# Antibody Fv variants against a bacterial cytotoxin

The surface this antibody Fv covers on a bacterial cytotoxin spans helices, strands and loops. Nonpolar and aromatic side chains lie alongside a charged region of arginines and glutamates.

Target sequence, possibly one domain of the toxin: MYKLKVPNDIAELIRNMHPYLKKKVRASLQTILSDPYSGKALKDELADLRSFRVGRFRVIYRISDQKLIEIVAIGPRENIYEETFRLLKRK

Starting Fv: VH: QVQLVQSGAEVKKPGASVKVSCKASGYTFKLHYIHWVRQAPGQGLEWMGRIYPYYGSTKYAPRLQDRVTMTRDTSTSTVYMELSSLRSEDTAVYYCAREDLFKVGDEPPEFYWGQGTTVTVSS VL: DVVMTQSPLSLPVTLGQPASISCKSSQSLLDDDGTTPLNWFQQRPGQSPRRLIYKVSNRGSGVPDRFSGSGSGTDFTLKISRVEAEDVGVYYCMQDLDLLSTFGQGTRLEIK

Structure prediction before any mutation:
């Protein structure tokens, strides 16, 4: 059974979303939990990550060996891959 | 109801800079794109760039990228557009516009415009 | 840059008659997600613009059904089935592919 890890800054982002978007995002997290490989596998610098579509938004996540799903970033598809790369370099 | 309220008219000399503000109301200010669009007298609309306020990520029109900077202050729900090295051809009405990235219920996603800010560049 | 070309640039129309405005892009506007981010805006005299159409054919809130959009790839059309006096203004197409946006030159609609 997979477990979901949502970092504090992402949990706060979700908490402050418009209720309609928040509901869609929370539903998407449940779908990812039930089918972790449903998101699109990313390439190149982001190859260990997956992207799940929520309208114009993307949920970026990683699946670890311990059946842990770590949410890495959420944002609009046009910016999110660049911002995810920036976040990973910053560590 | 979303409103975009821009700062007042500006008169500038060539070579100066101008910084126009756009204060947005709304539940999720930082999760929508804010565009800047200008219109010279008697001319069409020219897209200048956009900002995504949550990340501060920007994209600028190539013609303007050396002179334009867009920033935000999420605590005041305000975005800013600064244009440097002003020329007479920068005289225009400057609009901010919010592009909704998601629809609410059955309503179409919206594209709201501010009232415009007249910037006059004259010697 | 993606160049957006509108025609005609000036469109005198008789009240109650149809109007049609063409917008052509220098490259396909089909996005990777299967959508086409082509918008139409109306700017009435002395006013800020408002969006009439998004994603080629979807009407914005409060936009009368006499406005319709169509097209694909590089060729797009805005139609007004019966022009009314309140439709006077300038109409712009705008592409939003990869969020590097460009406007067409505008089409001035006037009543003859």
């Amino acid at each position: 059974m997979y477990k979901l890890k949502v970092p504090n800054d992402i949990a706060e982002l979700i908490r402050n979303m418009h209720p309609y978007l928040k509901k869609k995002v929370r539903a998407s997290l449940q779908t990812i939990l039930s089918d972790p490989y449903s998101g699109k596998a990313l390439k190149d610098e982001l190859a260990d990550l997956r992207s799940f579509r929520v309208g114009r938004f993307r949920v970026i996540y990683r699946i670890s060996d311990q059946k842990l799903i770590e949410i890495v970033a959420i944002g609009p598809r046009e910016n999110i891959y660049e911002e995810t790369f920036r976040l990973l370099k910053r560590k | 109801q979303v409103q975009l309220v821009q700062s007042g008219a500006e008169v500038k000399k060539p070579g100066a800079s101008v910084k126009v503000s756009c204060k947005a109301s709304g539940y999720t200010f930082k999760l929508h794109y804010i565009h800047w669009v200008r219109q010279a007298p008697g001319q069409g609309l020219e897209w200048m760039g956009r900002i995504y306020p949550y990340y501060g990520s920007t994209k600028y029109a190539p013609r303007l990228q050396d002179r334009v900077t867009m920033t935000r202050d999420t605590s005041t729900s305000t975005v800013y557009m600064e244009l440097s090295s002003l020329r007479s051809e920068d005289t225009a009405v400057y609009y901010c516009a919010r592009e909704d990235l998601f629809k609410v219920g059955d309503e179409p996603p919206e594209f709201y415009w501010g009232q415009g800010t007249t910037v006059t560049v004259s010697s | 840059d993606v160049v957006m070309t509108q025609s005609p640039l000036s469109l005198p129309v008789t009240l109650g008659q149809p109007a049609s405005i063409s917008c052509k892009s220098s490259q396909s506007l089909l996005d990777d997600d299967g959508t086409t981010p082509l918008n139409w805006f109306q700017q009435r005299p002395g006013q800020s613009p408002r969006r009439l159409i998004y994603k080629v054919s979807n009407r914005g809130s409060g936009v009368p059904d006499r406005f319709s959009g169509s097209g694909s790839g590089t060729d797009f059309t805005l139609k007004i089935s019966r022009v009314e006096a309140e439709d006077v203004g300038v109409y712009y197409c705008m592409q939003d592919l990869d969020l590097l946006s460009t406007f067409g030159q505008g089409t001035r609609l006037e009543i003859k």

Binder residues carry the prefix H: (heavy chain) or L: (light chain), and target residues have none. Numbering runs sequentially along each chain, without an antibody numbering scheme. All structures and binding changes here are computed predictions, not measurements.

## 1. Variant H:F102Y

H:F102Y is predicted to boost binding over the starting design. This CDR-H3 ring rests against target H18, L21 and F57 both before and after the mutation. Tyrosine preserves the aromatic packing and adds a hydroxyl, which may suit the partly polar surroundings of a histidine.

Elsewhere, L:D98 gains a salt bridge with R77 and contact with E78, while H:S57 loses its hydrogen bond to E83, so the benefit need not be local. This variant becomes the running best.

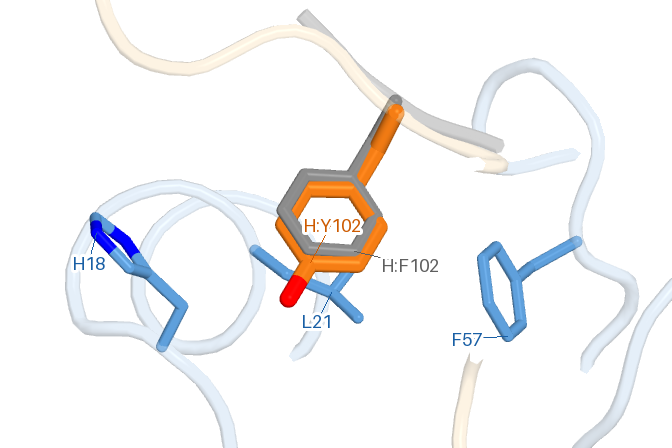
H:F102Y beside target H18, L21 and F57, with the old side chain in gray, the new one in orange and target residues in blue. The close-ups each come from a single predicted structure, whose polar contacts are dashed; the discussion ignores those that don't recur across predictions.

## 2. Variant H:E99Y/H:L101D

With H:E99Y/H:L101D, predicted binding is essentially unchanged. In CDR-H3, H:E99 gives up its salt bridge with target R56, and the tyrosine finds no lasting partner. H:D101 takes over the bridge, at the cost of the leucine's packing against R56, F57 and P76.

Among other shifts, H:T28 gains a hydrogen bond to the N16 backbone and H:Y33 loses its bond to E78. Gains and losses may cancel, and neither mutation is kept.

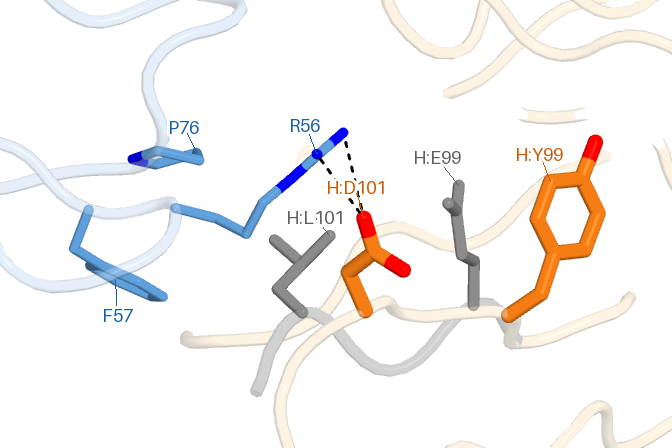
H:E99Y/H:L101D with target R56, F57 and P76.

## 3. Variant H:Y102P

H:Y102P is predicted to diminish binding sharply. The tyrosine lies against target H18, L21 and F57, but the proline variant cannot be placed reliably, so its contacts are unknown. Proline removes the aromatic ring and constrains the backbone, and either change could upset CDR-H3. H:Y102 stays.

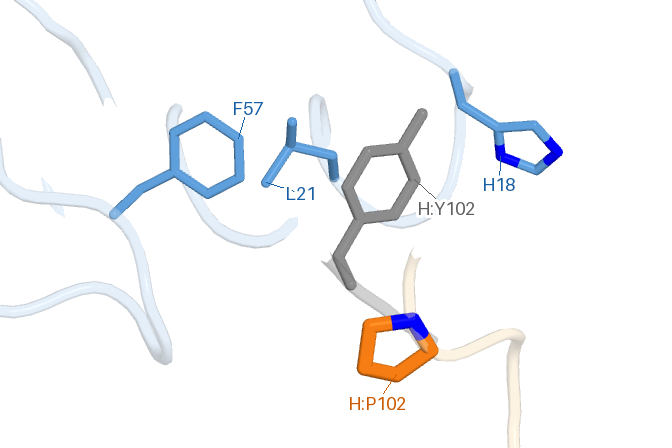
H:Y102P laid onto the earlier design's pose, with target H18, L21 and F57.

## 4. Variant H:G105Y

Also in CDR-H3, H:G105Y is predicted to diminish binding greatly. The glycine only grazes target Y20, and the tyrosine variant yields no trustworthy arrangement of the complex. With so little direct contact to lose, one inference is that glycine permits a loop shape that other residues adopt less easily. The mutation is dropped.

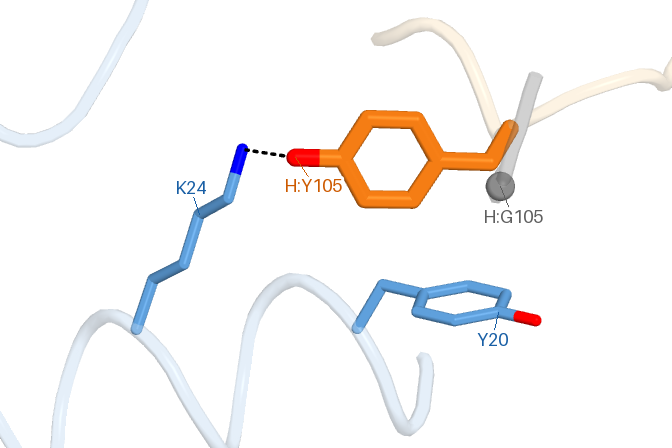
H:G105Y with target Y20 and K24.

## 5. Variant L:T35E

A large boost in binding is predicted for L:T35E. The CDR-L1 threonine has no stable contact with the target, and the glutamate just reaches R53. Nearby, L:D33 adds a salt bridge with R58, and in the heavy chain H:Y33 gains packing against N79. On the other side of the balance, L:D98 loses R77 and E78, and H:R50 comes close to the like-charged R56.

The direct contact seems too light to explain the gain. More plausibly, extra negative charge suits a loop facing R53, R58 and R77. L:T35E joins H:F102Y in the running best.

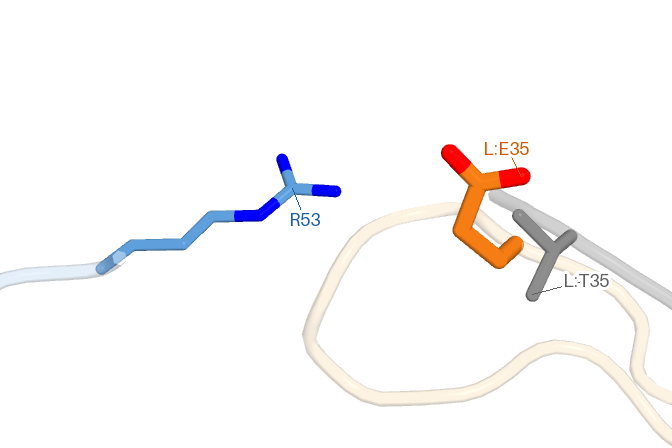
L:T35E with target R53.

## 6. Variant H:Y54N

H:Y54N is predicted to diminish binding by a wide margin. In CDR-H2, the tyrosine packs against L13 on a target helix, whereas asparagine merely brushes L13 and I74. H:L31 gains contact with F57, and H:S57 loses a hydrogen bond to N79. A short polar amide probably covers the nonpolar leucine poorly compared with a ring. The running best keeps H:Y54.

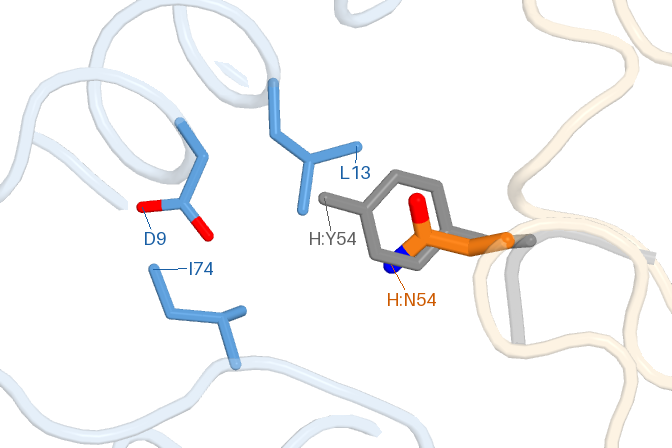
H:Y54N with target D9, L13 and I74.

## 7. Variant H:G105V

For H:G105V, the prediction is severely diminished binding. Glycine's faint contact with target Y20 has no counterpart to inspect, because the valine complex is too uncertain to interpret. Valine is much smaller than tyrosine, which suggests that backbone freedom matters more here than size alone. The glycine remains.

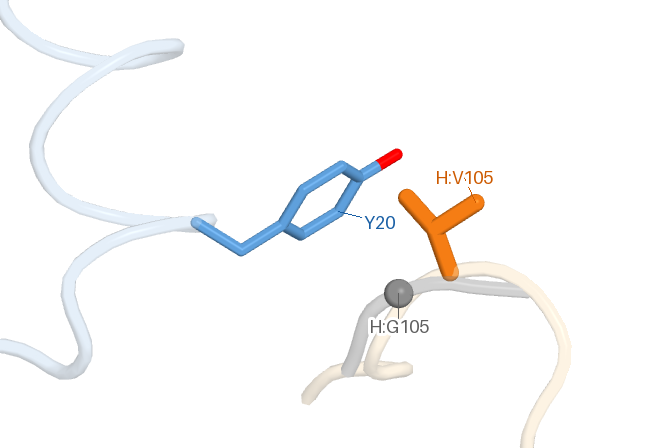
H:G105V with target Y20.

## 8. Variant H:L31R

In CDR-H1, H:L31R is predicted to diminish binding strongly. The leucine sits against target L13, while the arginine lies along N16 and M17 instead. H:S57 trades its hydrogen bond to N79 for simple packing, and H:R50 is no longer close to R56.

As with H:Y54N, a more polar residue gives up packing on L13, suggesting that this spot needs nonpolar cover. The mutation is not carried forward.

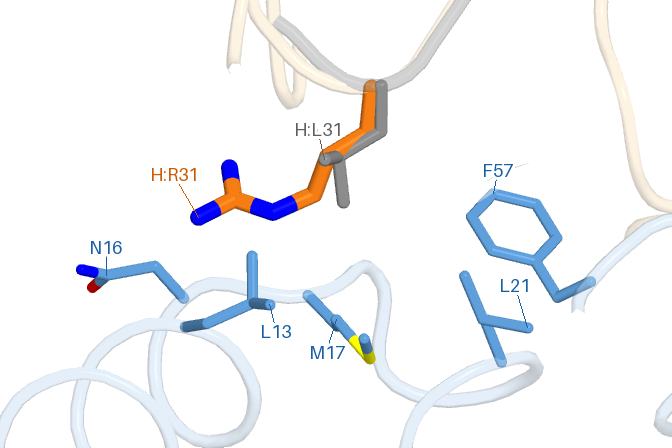
H:L31R with target L13, N16, M17, L21 and F57.

## 9. Variant H:G105T

H:G105T is predicted to diminish binding steeply. The light touch on target Y20 disappears, and threonine makes no persistent contact in its place. The neighbouring H:V104 also loses Y20, H:Y33 loses N79, and H:R50 moves away from R56. These scattered changes fit the idea that replacing glycine alters how CDR-H3 sits. The running best is unchanged.

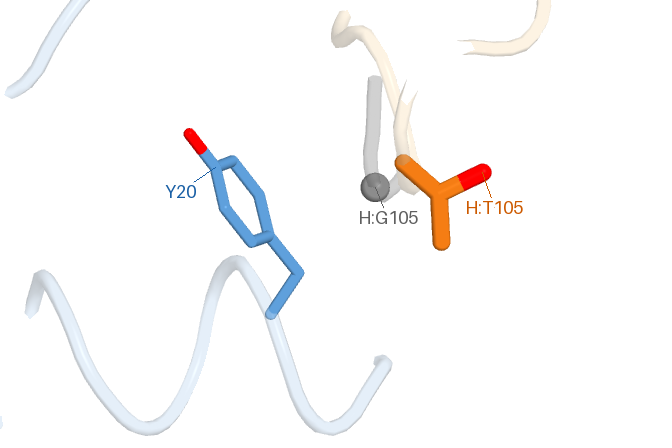
H:G105T with target Y20.

## 10. Variant H:Y27H

The CDR-H1 mutation H:Y27H is predicted to boost binding. Both side chains pack against target H18, and no contacts change elsewhere. Histidine offers a smaller, more polar ring beside this target loop, but the contacts do not explain the gain. The mutation is added to the running best.

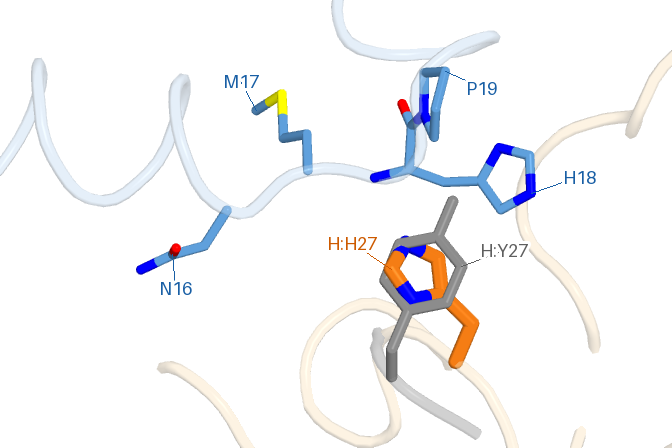
H:Y27H with target N16, M17, H18 and P19.

## 11. Variant H:Y33L

Greatly diminished binding is predicted for H:Y33L. This CDR-H1 tyrosine packs against target P76, E78 and N79 and forms a hydrogen bond with E78. Leucine keeps none of this and only skims R56. L:D98 picks up contact with E78, while H:V104 loses Y20.

The target loop appears to favor both a flat ring and a hydrogen-bonding tip, and leucine has neither. H:Y33 is retained.

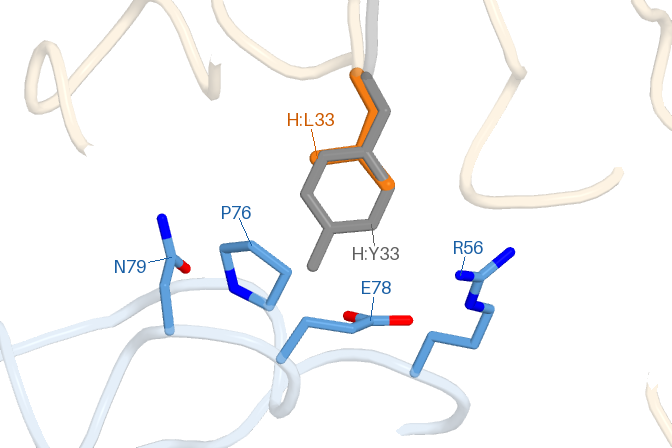
H:Y33L with target R56, P76, E78 and N79.

## 12. Variant H:V104W

H:V104W is predicted to diminish binding. The CDR-H3 valine contacts target H18 and Y20, whereas tryptophan keeps only H18. A compact branched side chain may fit against both rings more easily than a broad, rigid indole can. The valine stays.

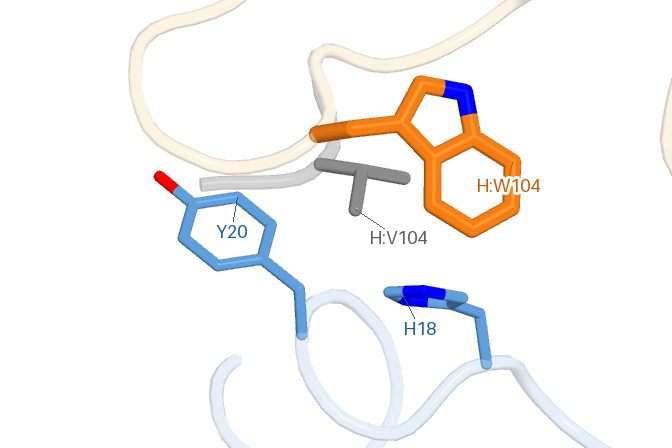
H:V104W with target H18 and Y20.

## 13. Variant H:R50S

H:R50S leaves predicted binding about where it is. The CDR-H2 arginine makes only marginal contact with target E78 and N79, and serine makes no consistent contact. Despite the nearby glutamate, the positive charge seems to contribute little overall. The running best keeps H:R50.

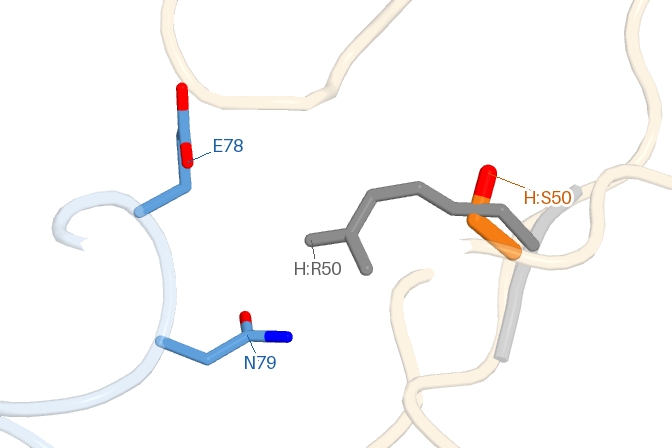
H:R50S with target E78 and N79.

## 14. Variant H:G105W

H:G105W is predicted to diminish binding. Where glycine grazes target Y20, the tryptophan variant forms a backbone hydrogen bond with it. That bond may explain why the loss is milder than with tyrosine, valine or threonine.

Since the largest replacement does the least harm, bulk alone cannot account for the pattern. A preference for glycine's backbone geometry fits better, and H:G105 stays.

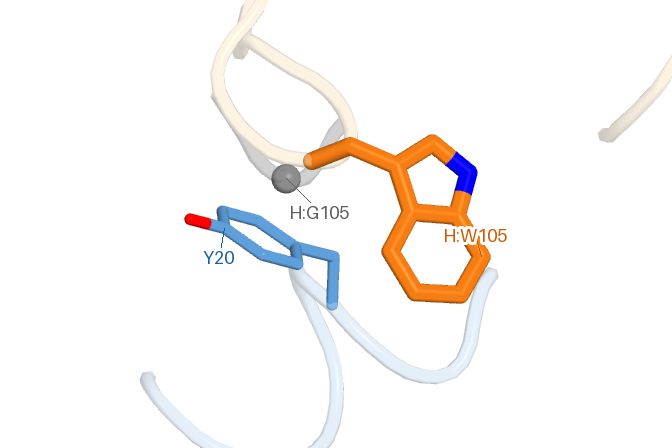
H:G105W with target Y20.

## 15. Variant H:Y55S/L:L99G

Together, H:Y55S/L:L99G are predicted to boost binding. In CDR-H2, H:Y55 packs against target I80 and E83 and forms a hydrogen bond to the I74 backbone. Serine exchanges these for a hydrogen bond to E83. H:S57 also bonds to E83, and its bond to N79 becomes a packing contact. In CDR-L3, the leucine's packing against E78 shrinks to a glancing contact with glycine.

Small hydroxyl side chains plausibly suit the E83 carboxylate, but neither mutation is tested alone, so the credit cannot be divided. Both are kept.

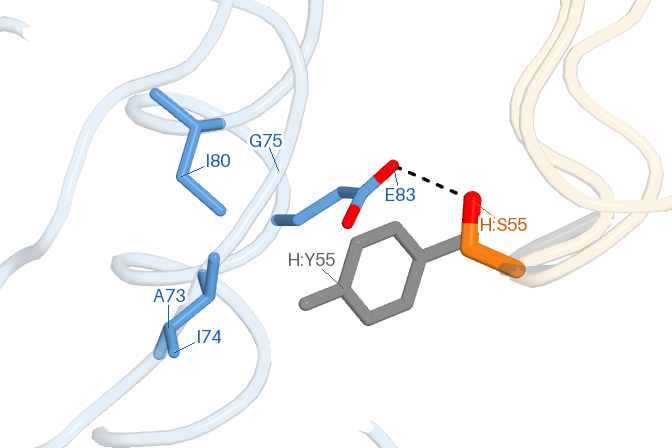
H:Y55S with target A73, I74, G75, I80 and E83.

## The best design and what the target favors

Variant 15 ranks highest. It carries H:Y27H/H:Y55S/H:F102Y/L:T35E/L:L99G, a combination predicted to boost binding greatly over the start, and its interface is modelled with confidence.

Final Fv: VH: QVQLVQSGAEVKKPGASVKVSCKASGHTFKLHYIHWVRQAPGQGLEWMGRIYPYSGSTKYAPRLQDRVTMTRDTSTSTVYMELSSLRSEDTAVYYCAREDLYKVGDEPPEFYWGQGTTVTVSS VL: DVVMTQSPLSLPVTLGQPASISCKSSQSLLDDDGETPLNWFQQRPGQSPRRLIYKVSNRGSGVPDRFSGSGSGTDFTLKISRVEAEDVGVYYCMQDLDGLSTFGQGTRLEIK

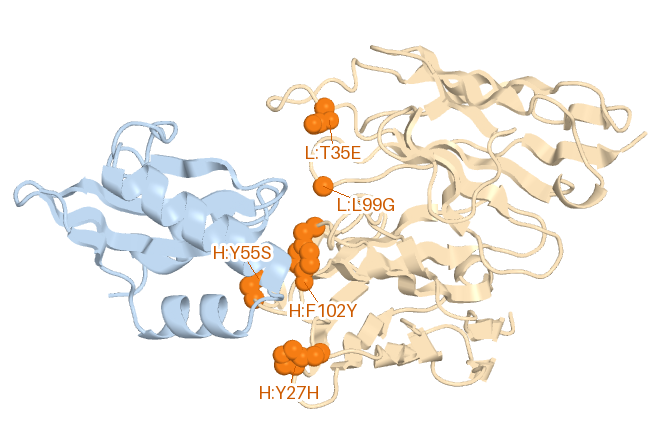
The whole final complex, with the target in pale blue, the binder in pale orange and side chains that differ from the start as orange spheres.

On the target's nonpolar surface, the predictions favor an aromatic ring at H:102, tyrosine over phenylalanine, against H18, L21 and F57. They also favor nonpolar cover of L13 by H:L31 and H:Y54, and a compact H:V104 against H18 and Y20. Histidine is preferred to tyrosine at H:27, for unclear reasons.

Opposite the target's arginines, they favor acidic side chains. In the final model, L:D31 pairs with R77, L:D33 with R53, R58 and R77, and L:E35 now forms a salt bridge with R53. H:E99 and L:D96 pair with R56. The target's glutamates take hydroxyl partners: H:Y33 for E78, and H:S55 and H:S57 for E83, although H:S55 is tested only alongside L:G99.

The predictions argue against proline at H:102, arginine at H:31, asparagine at H:54, leucine at H:33 and tryptophan at H:104. They also favor keeping H:G105, which hardly contacts the target yet outperforms every replacement tried.